A lone tryptophan stands among the many small and aliphatic side chains that line this site on an SDR family oxidoreductase from Pseudomonadota. The site combines several helices with an exposed strand, and the minibinder meets it mainly through its own second strand and helix. Every structure and binding outcome described here is computed, with nothing measured.

Target sequence: MRKENGVNRLSNKIAIVTGVLFGAKHAIPHLRKAGDGSIVNLSSIAGLIGVGGIAPYHASKGAVRLMSKNDAITYARENIRVNSLHPAYIWTPMVETYLRTTSPDVEAAKAAAGAAHPIGHMGEPDDVAWAVVWLASDEAKFVTGAKMVIDGGYTAR

Starting binder: MIELYDAVIETEDGAIIFLHGFPEADARTLARSIANAIDKPVEMTFYNAKTGEELKEVEIKPA

The two are predicted to dock like this:
């Protein structure tokens, strides 16, 4: 339990915010001990634009984006960088399961979802992983408080 | 209904990646992709997305 005033009166809001903030609170002591660090917060294009529906998802991902900026400023002098990452649609087990259960033709559904991206297809987990690796690396040592978009051009329009 | 988690991936070099509101399978897939990219294991901890309670830790090795 954290030592915060007023928490009980806003339990639903506090629970959502606490979940996001709780992760950072646990990581910071370890990064301080190491003397430097890199935090990459996975958000979404839904943290940048509206895509229609799923309002709580947008609120959650938008919160991740702005909290990343605040944490970046807060911990900058401790040599801890904080950045948010914003993928579009990524071909994952969840997406595959969803399409297989909601579409009679998974390949057509996958192609249609891919066509929403100017690059012509959905991303893959490796596309996200390489962005994470770069943001975490010393090659990105001057990058903090940034939003990095990996979306196949989805939000460029 | 898919259960969503918060998760933390930690690399040997001390980088921390926070995943917010991810299905477990997707989180594991990303962790493996990261492990493959760096050719080293990563540690992954799952948390209850609403309460922040630590649920489990796993090691994800490169393929």
């Amino acid at each position: 339990m954290r030592k915060e005033n007023g928490v009980n009166r806003l339990s639903n809001k506090i629970a959502i915010v606490t979940g996001v903030l709780f992760g950072a609170k646990h990581a910071i002591p370890h990064l301080r001990k190491a003397g430097d660090g890199s935090i990459v917060n996975l958000s979404s294009i839904a943290g940048l634009i509206g895509v229609g529906g799923i309002a709580p998802y947008h609120a959650s991902k938008g919160a991740v984006r702005l909290m990343s900026k605040n944490d970046a400023i807060t911990y900058a002098r401790e040599n801890i960088r904080v950045n948010s990452l914003h993928p579009a649609y990524i071909w994952t087990p969840m997406v595959e399961t969803y399409l297989r259960t909601t579409s009679p033709d998974v390949e057509a559904a996958k192609a249609a979802a891919g066509a929403a991206h100017p690059i012509g297809h959905m991303g893959e987990p490796d596309d996200v992983a390489w962005a994470v690796v770069w943001l975490a690396s010393d090659e990105a040592k001057f990058v903090t408080g940034a939003k990095m978009v990996i979306d196949g051009g989805y939000t460029a329009r | 209904m898919i259960e969503l988690y918060d998760a933390v991936i930690e690399t040997e070099d001390g980088a921390i990646i926070f995943l917010h509101g991810f299905p477990e399978a997707d989180a594991r897939t990303l962790a493996r992709s990261i492990a493959n990219a760096i050719d080293k294991p990563v540690e992954m901890t799952f948390y209850n997305a609403k309460t922040g309670e630590e649920l489990k830790e796993v090691e994800i090795k490169p393929a």

Each design mutates the reference, the best binder so far, which at first is the starting one.

What happens with F22M in the second strand and S33R in the helix? The modelled interface holds level. Binder Met22 only grazes target Leu42, where phenylalanine rested, while Arg33 turns a hydrogen bond with target Asp126 into a salt bridge. A loss and a gain may cancel.

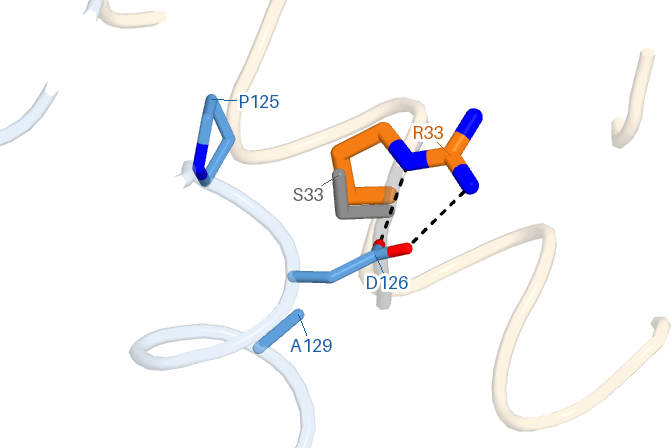
S33R near target Pro125 and Asp126, with the old side chain gray, the new one orange and target residues blue. Only one of the repeated predictions is pictured each time, with dashes for its possible hydrogen bonds; the discussion ignores those that don't recur across predictions.

How do D6K in the first strand and L30V in the helix fare? The modelled interface deteriorates, and the binder cannot be placed reliably. Valine may be too short to replace binder Leu30 against target Val128, though the charge reversal, near target Gly19 and Val20, could also be responsible.

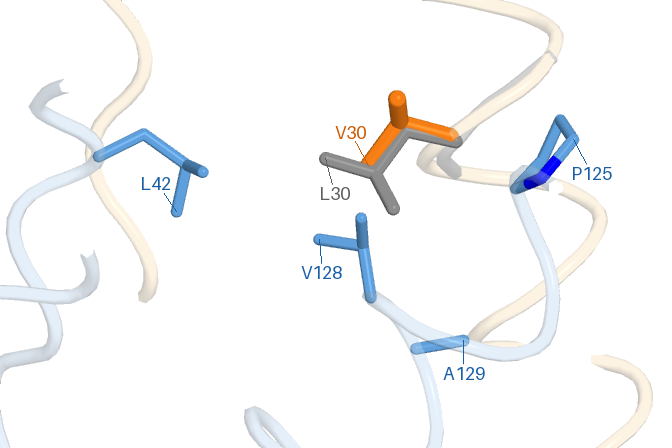
L30V overlaid on the earlier pose, near target Val128 and Ala129.

What about L30F with the loop mutation G52R? The modelled interface scarcely changes in quality, although the pose differs. Binder Phe30 spreads from target Val128 onto Ala129 and Val132, and Arg52 skims target His26. This hydrophobic patch seems to accept a ring without rewarding it.

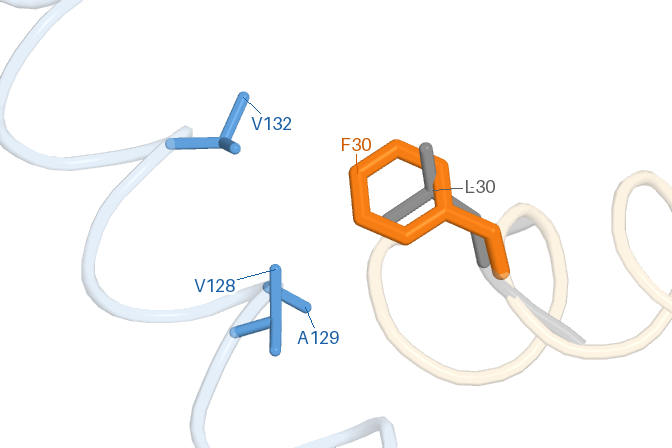
L30F near target Val128, Ala129 and Val132, with the old binder overlaid on the new pose.

What does H20W do in the second strand? It leaves the modelled interface about even. The larger ring adds target Gly19 and Met67 to histidine's partners, Val20 and Val64, and the backbone still bonds to target Lys61. Extra contact alone is apparently not enough.

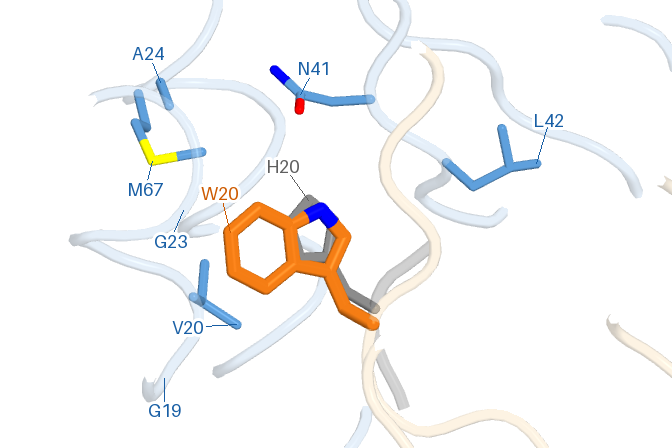
H20W near target Gly19, Val20 and Met67.

And G14K, in the same strand? The modelled interface improves, making this design the reference. Glycine hardly reached target Leu31, whereas lysine lies against target Ala34, forms a salt bridge with Asp36 and bonds backbone to backbone with Ser38. Binder Ile16 also gains target Ile39. Complementary charge and extended strand pairing probably secure this end.

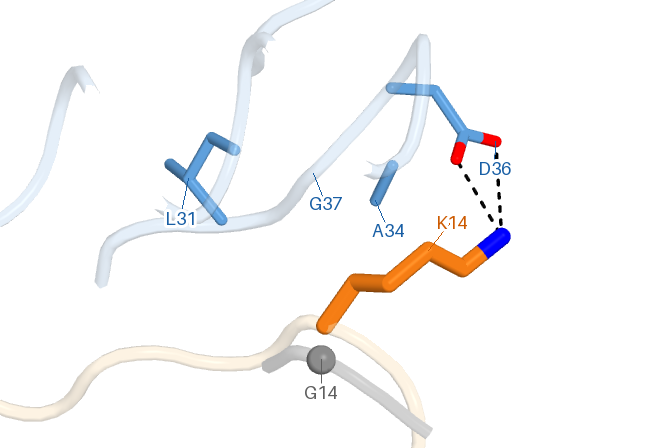
G14K near target Ala34 and Asp36.

What follows from the neighboring strand mutations F18E and L19I? The modelled interface deteriorates and the pose moves. Binder Phe18 nestled among target Gly23, Ala24, Ala27, Ile39 and Asn41, its backbone paired with Val40 and Leu42. Glutamate keeps none of this, and Ile19 loses target Leu42. Putting charge in a largely nonpolar hollow is the likelier cause.

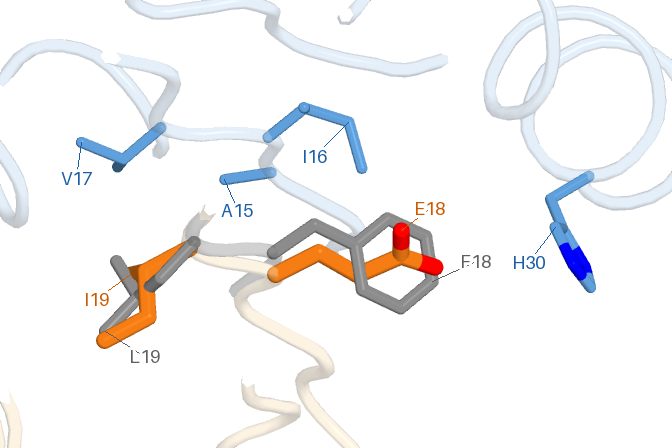
F18E and L19I with target Ala15, Ile16, Val17 and His30, the old binder overlaid on the new pose.

How does I2H, near the binder's start, turn out? The modelled interface is much the same. Isoleucine has no stable partner in this reference, and histidine merely brushes target Met94 and Thr97, suggesting a peripheral position.

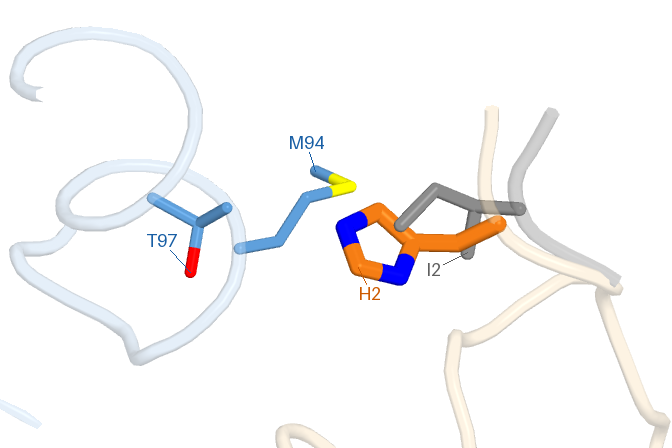
I2H near target Met94 and Thr97.

What comes of F18K in the strand with S33D and I34R in the helix? The modelled interface deteriorates sharply, leaving no trustworthy pose. Each mutation is suspect: lysine replaces the hollow's ring, aspartate faces the like charge of target Asp126, and arginine replaces nonpolar contact with target Ala129 and Val132.

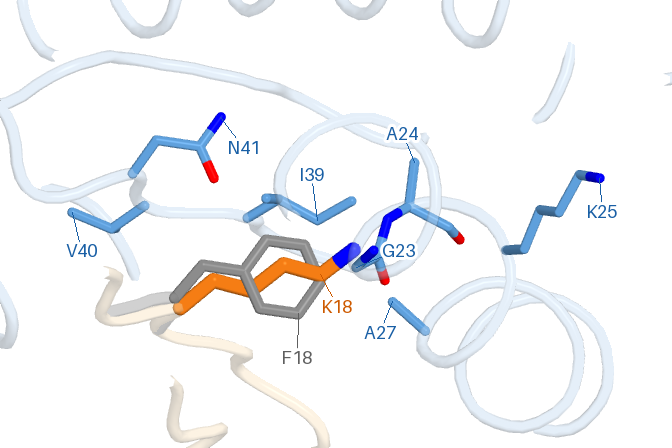
F18K overlaid on the earlier pose, near target Gly23, Ala27 and Ile39.

What if the helix takes T29E and I34Y, and a loop G52E? The modelled interface deteriorates greatly. Binder Glu29 keeps target Pro93 and Pro125, and Glu52 meets target Phe22, but Tyr34 trades target Ala129 for Val133. Binder Ala15, Ile16 and Ile17 all lose contacts, so tyrosine's bulk may be prying the strand away.

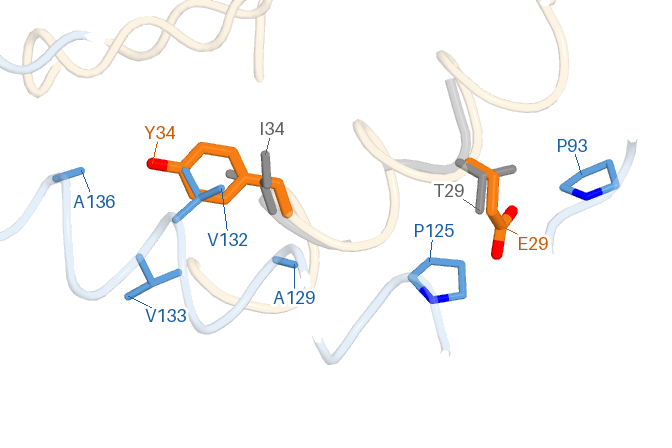
I34Y and T29E near target Pro93, Pro125, Val132 and Val133.

Where do D26Q in the helix, Y47G in the third strand and A49H in a loop lead? The modelled interface deteriorates. Binder Gln26 retains the hydrogen bond to target Thr92 but loses aspartate's bond to the target Met94 backbone. Gly47 gives up most contact with target Phe22, and His49 finds no partner. Either the lost bond or the lost ring could matter.

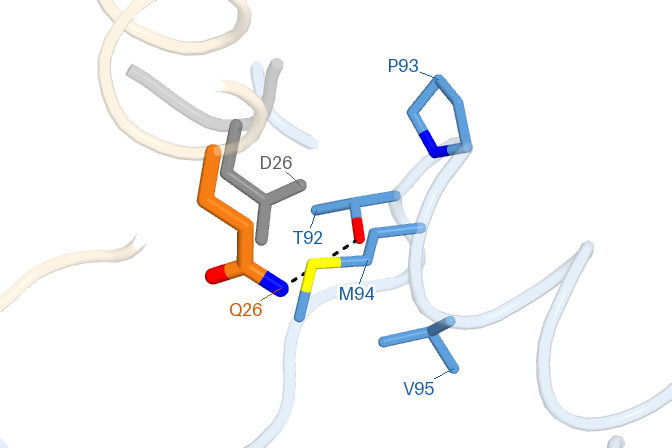
D26Q near target Thr92, Pro93 and Met94.

How does the strand respond to H20I? The modelled interface stays roughly level. Isoleucine keeps target Val20 and the backbone bond to Lys61 while releasing Gly19 and Val64, so a ring seems optional here.

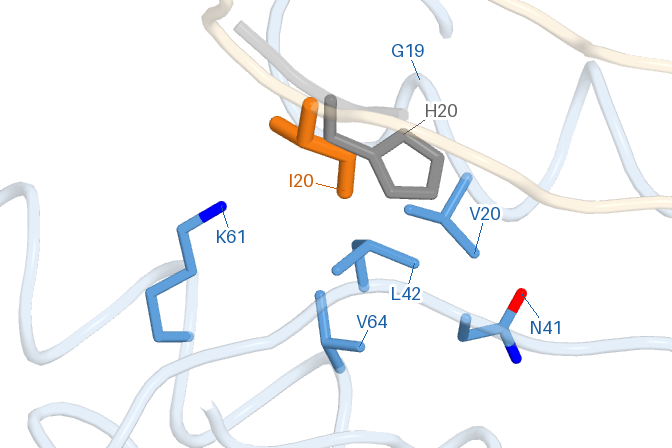
H20I near target Val20, Lys61 and Val64.

What do the loop mutations A49Q and K50R bring? They make little difference to the modelled interface. The old residues only skimmed target Ala15 and the new ones hold nothing consistently, as expected of a loop at the margin.

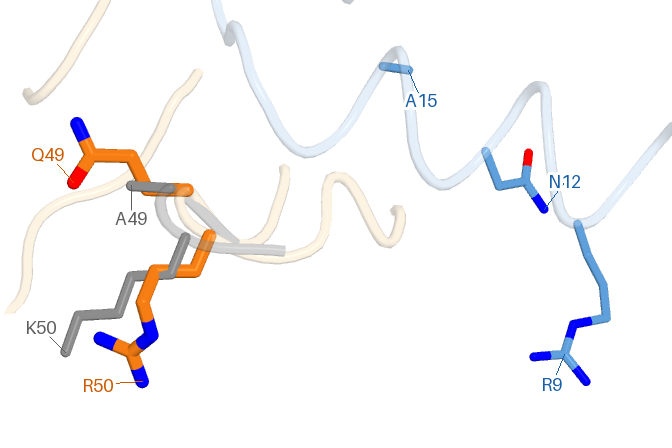
A49Q and K50R near target Arg9, Asn12 and Ala15.

What about E10Q in the first strand, with P23Y and G52L in loops? Again the modelled interface holds steady. Binder Gln10 drops a faint touch on target His30, Tyr23 meets target Met94 as proline did, and Leu52 settles against target Thr18, Gly19 and Phe22. The contacts do not explain why this added packing earns nothing.

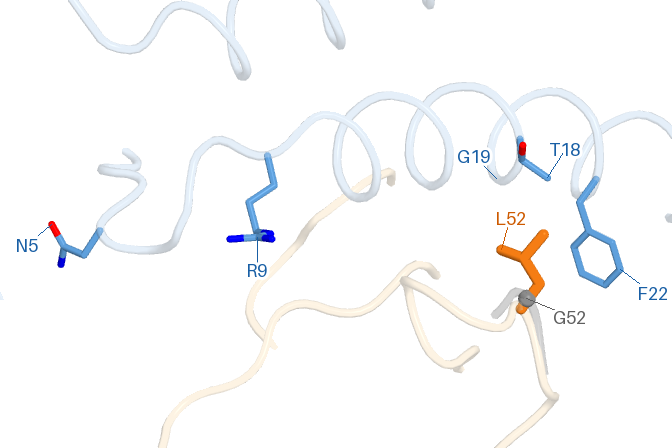
G52L near target Thr18, Gly19 and Phe22.

How do A15E and I17H in the second strand combine with P23G? The modelled interface deteriorates severely, and no dependable pose emerges. Binder Ala15 faced target Ala136, Ile17 sat against target Val40 and Val132, and Pro23 met target Met94. Polar groups probably suit that nonpolar surface poorly, and glycine may loosen the loop.

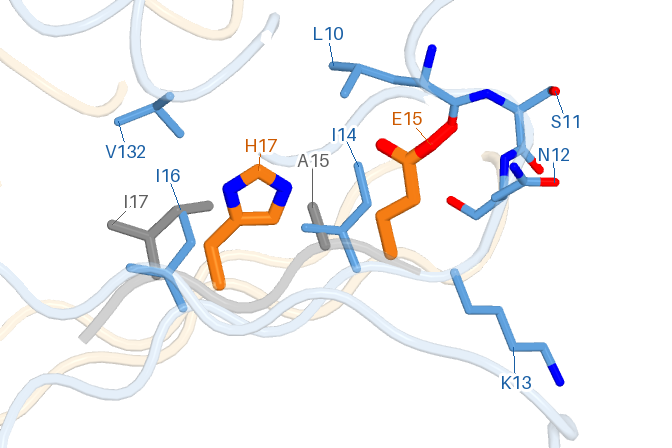
I17H and A15E with target Ile14, Ile16 and Val132.

What results from D13I in a loop, with H20Y and E43I in strands? The modelled interface improves, and all three enter the reference. Binder Ile13 takes over target Ala136 from binder Ala15. Tyr20 keeps target Val20, Val64 and Lys61 and adds a hydrogen bond to Asn41, while position 43 remains out of contact. The new bond and nonpolar contact are plausible contributors, but neither is tested alone.

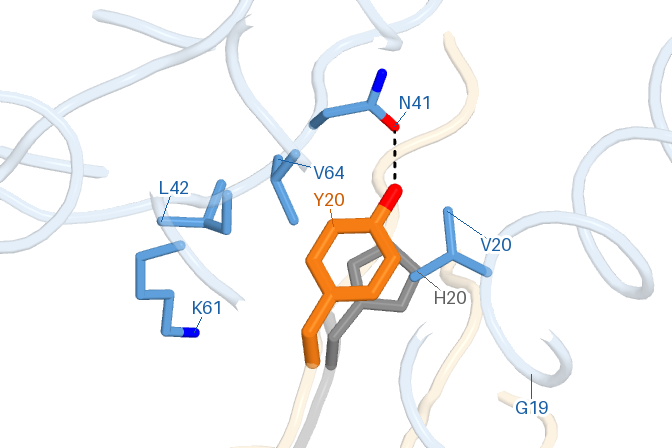
H20Y near target Val20, Asn41 and Val64.

And I2S? The modelled interface is essentially unmoved. Serine abandons target Met94, which isoleucine touches in this reference, so that contact appears dispensable.

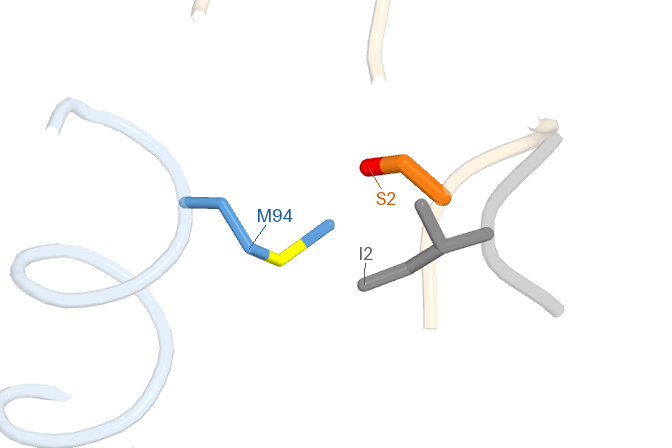
I2S near target Met94.

What is the effect of I13N in the loop, with A15K and Y20K in the strand? The modelled interface deteriorates markedly as the pose slides. Binder Asn13 loses target Ala136, and Lys20 loses target Asn41 and Val64. Binder Lys15 bridges to target Asp36, but Lys14 forfeits both that bridge and its pairing with target Ser38. The two lysines may compete for one acid.

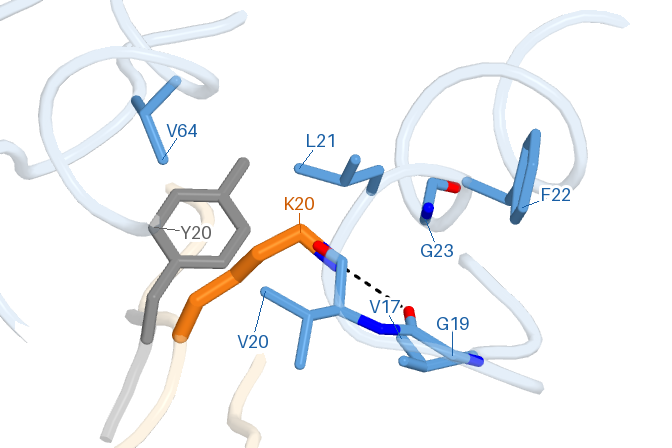
Y20K near target Gly19, Val20 and Val64.

How do E12D in a loop and F18L in the strand play out? The modelled interface improves, and both join the reference. Binder position 12 has no lasting contact either way. Leu18 releases target Ala24 and Ala27 but keeps Gly23, Ile39, Asn41 and the backbone pairing. Binder Asp6, Ala15 and Ile16 gain target Phe22, Ala136 and His30, respectively. A smaller hydrophobe may let the binder sit closer, though E12D could contribute.

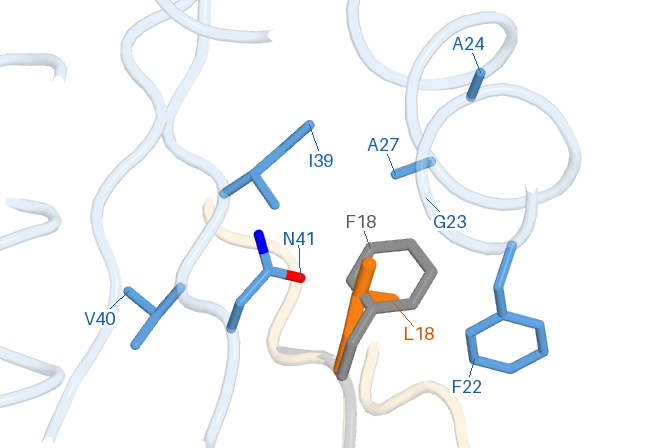
F18L near target Gly23, Ile39 and Asn41.

That design is the best overall. It carries E12D, D13I, G14K, F18L, H20Y and E43I, and its confidently modelled interface improves greatly on the start.

Final binder: MIELYDAVIETDIKAIILLYGFPEADARTLARSIANAIDKPVIMTFYNAKTGEELKEVEIKPA

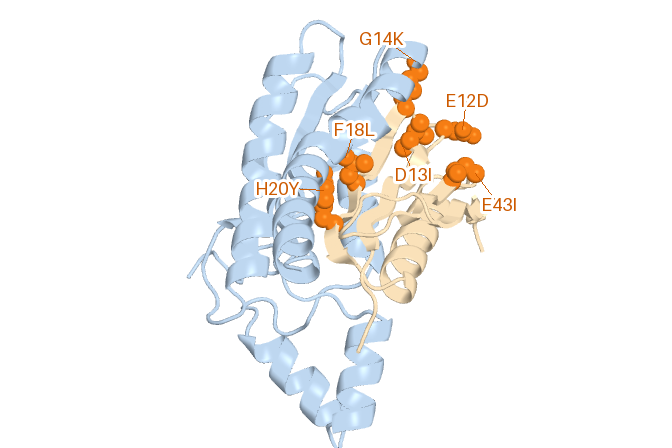
The final complex, with the target pale blue, the binder pale orange and side chains that differ from the start as orange spheres.

The predictions favor a binder strand paired with target Ser38, Val40 and Leu42. Along it, they favor lysine at binder position 14 facing target Asp36, alanine at 15, and hydrophobes at 16 to 18, with leucine at 18 in the best design. Position 20 tolerates varied uncharged side chains, and tyrosine there can bond to target Asn41. Just before the strand, binder Ile13 covers target Ala136.

In the binder's helix, the predictions favor keeping Asp26 for target Thr92 and Met94, a sizeable hydrophobe at 30 for target Val128, a partner for target Asp126 at 33, and Ile34 for target Ala129 and Val132. Binder Tyr47 against target Phe22 also looks worth keeping, while positions 2 and 50 seem permissive. Although the evidence comes from combined mutations, the predictions argue against charge at 15, 18 or 20, a polar residue at 17, and a bulky or charged one at 34.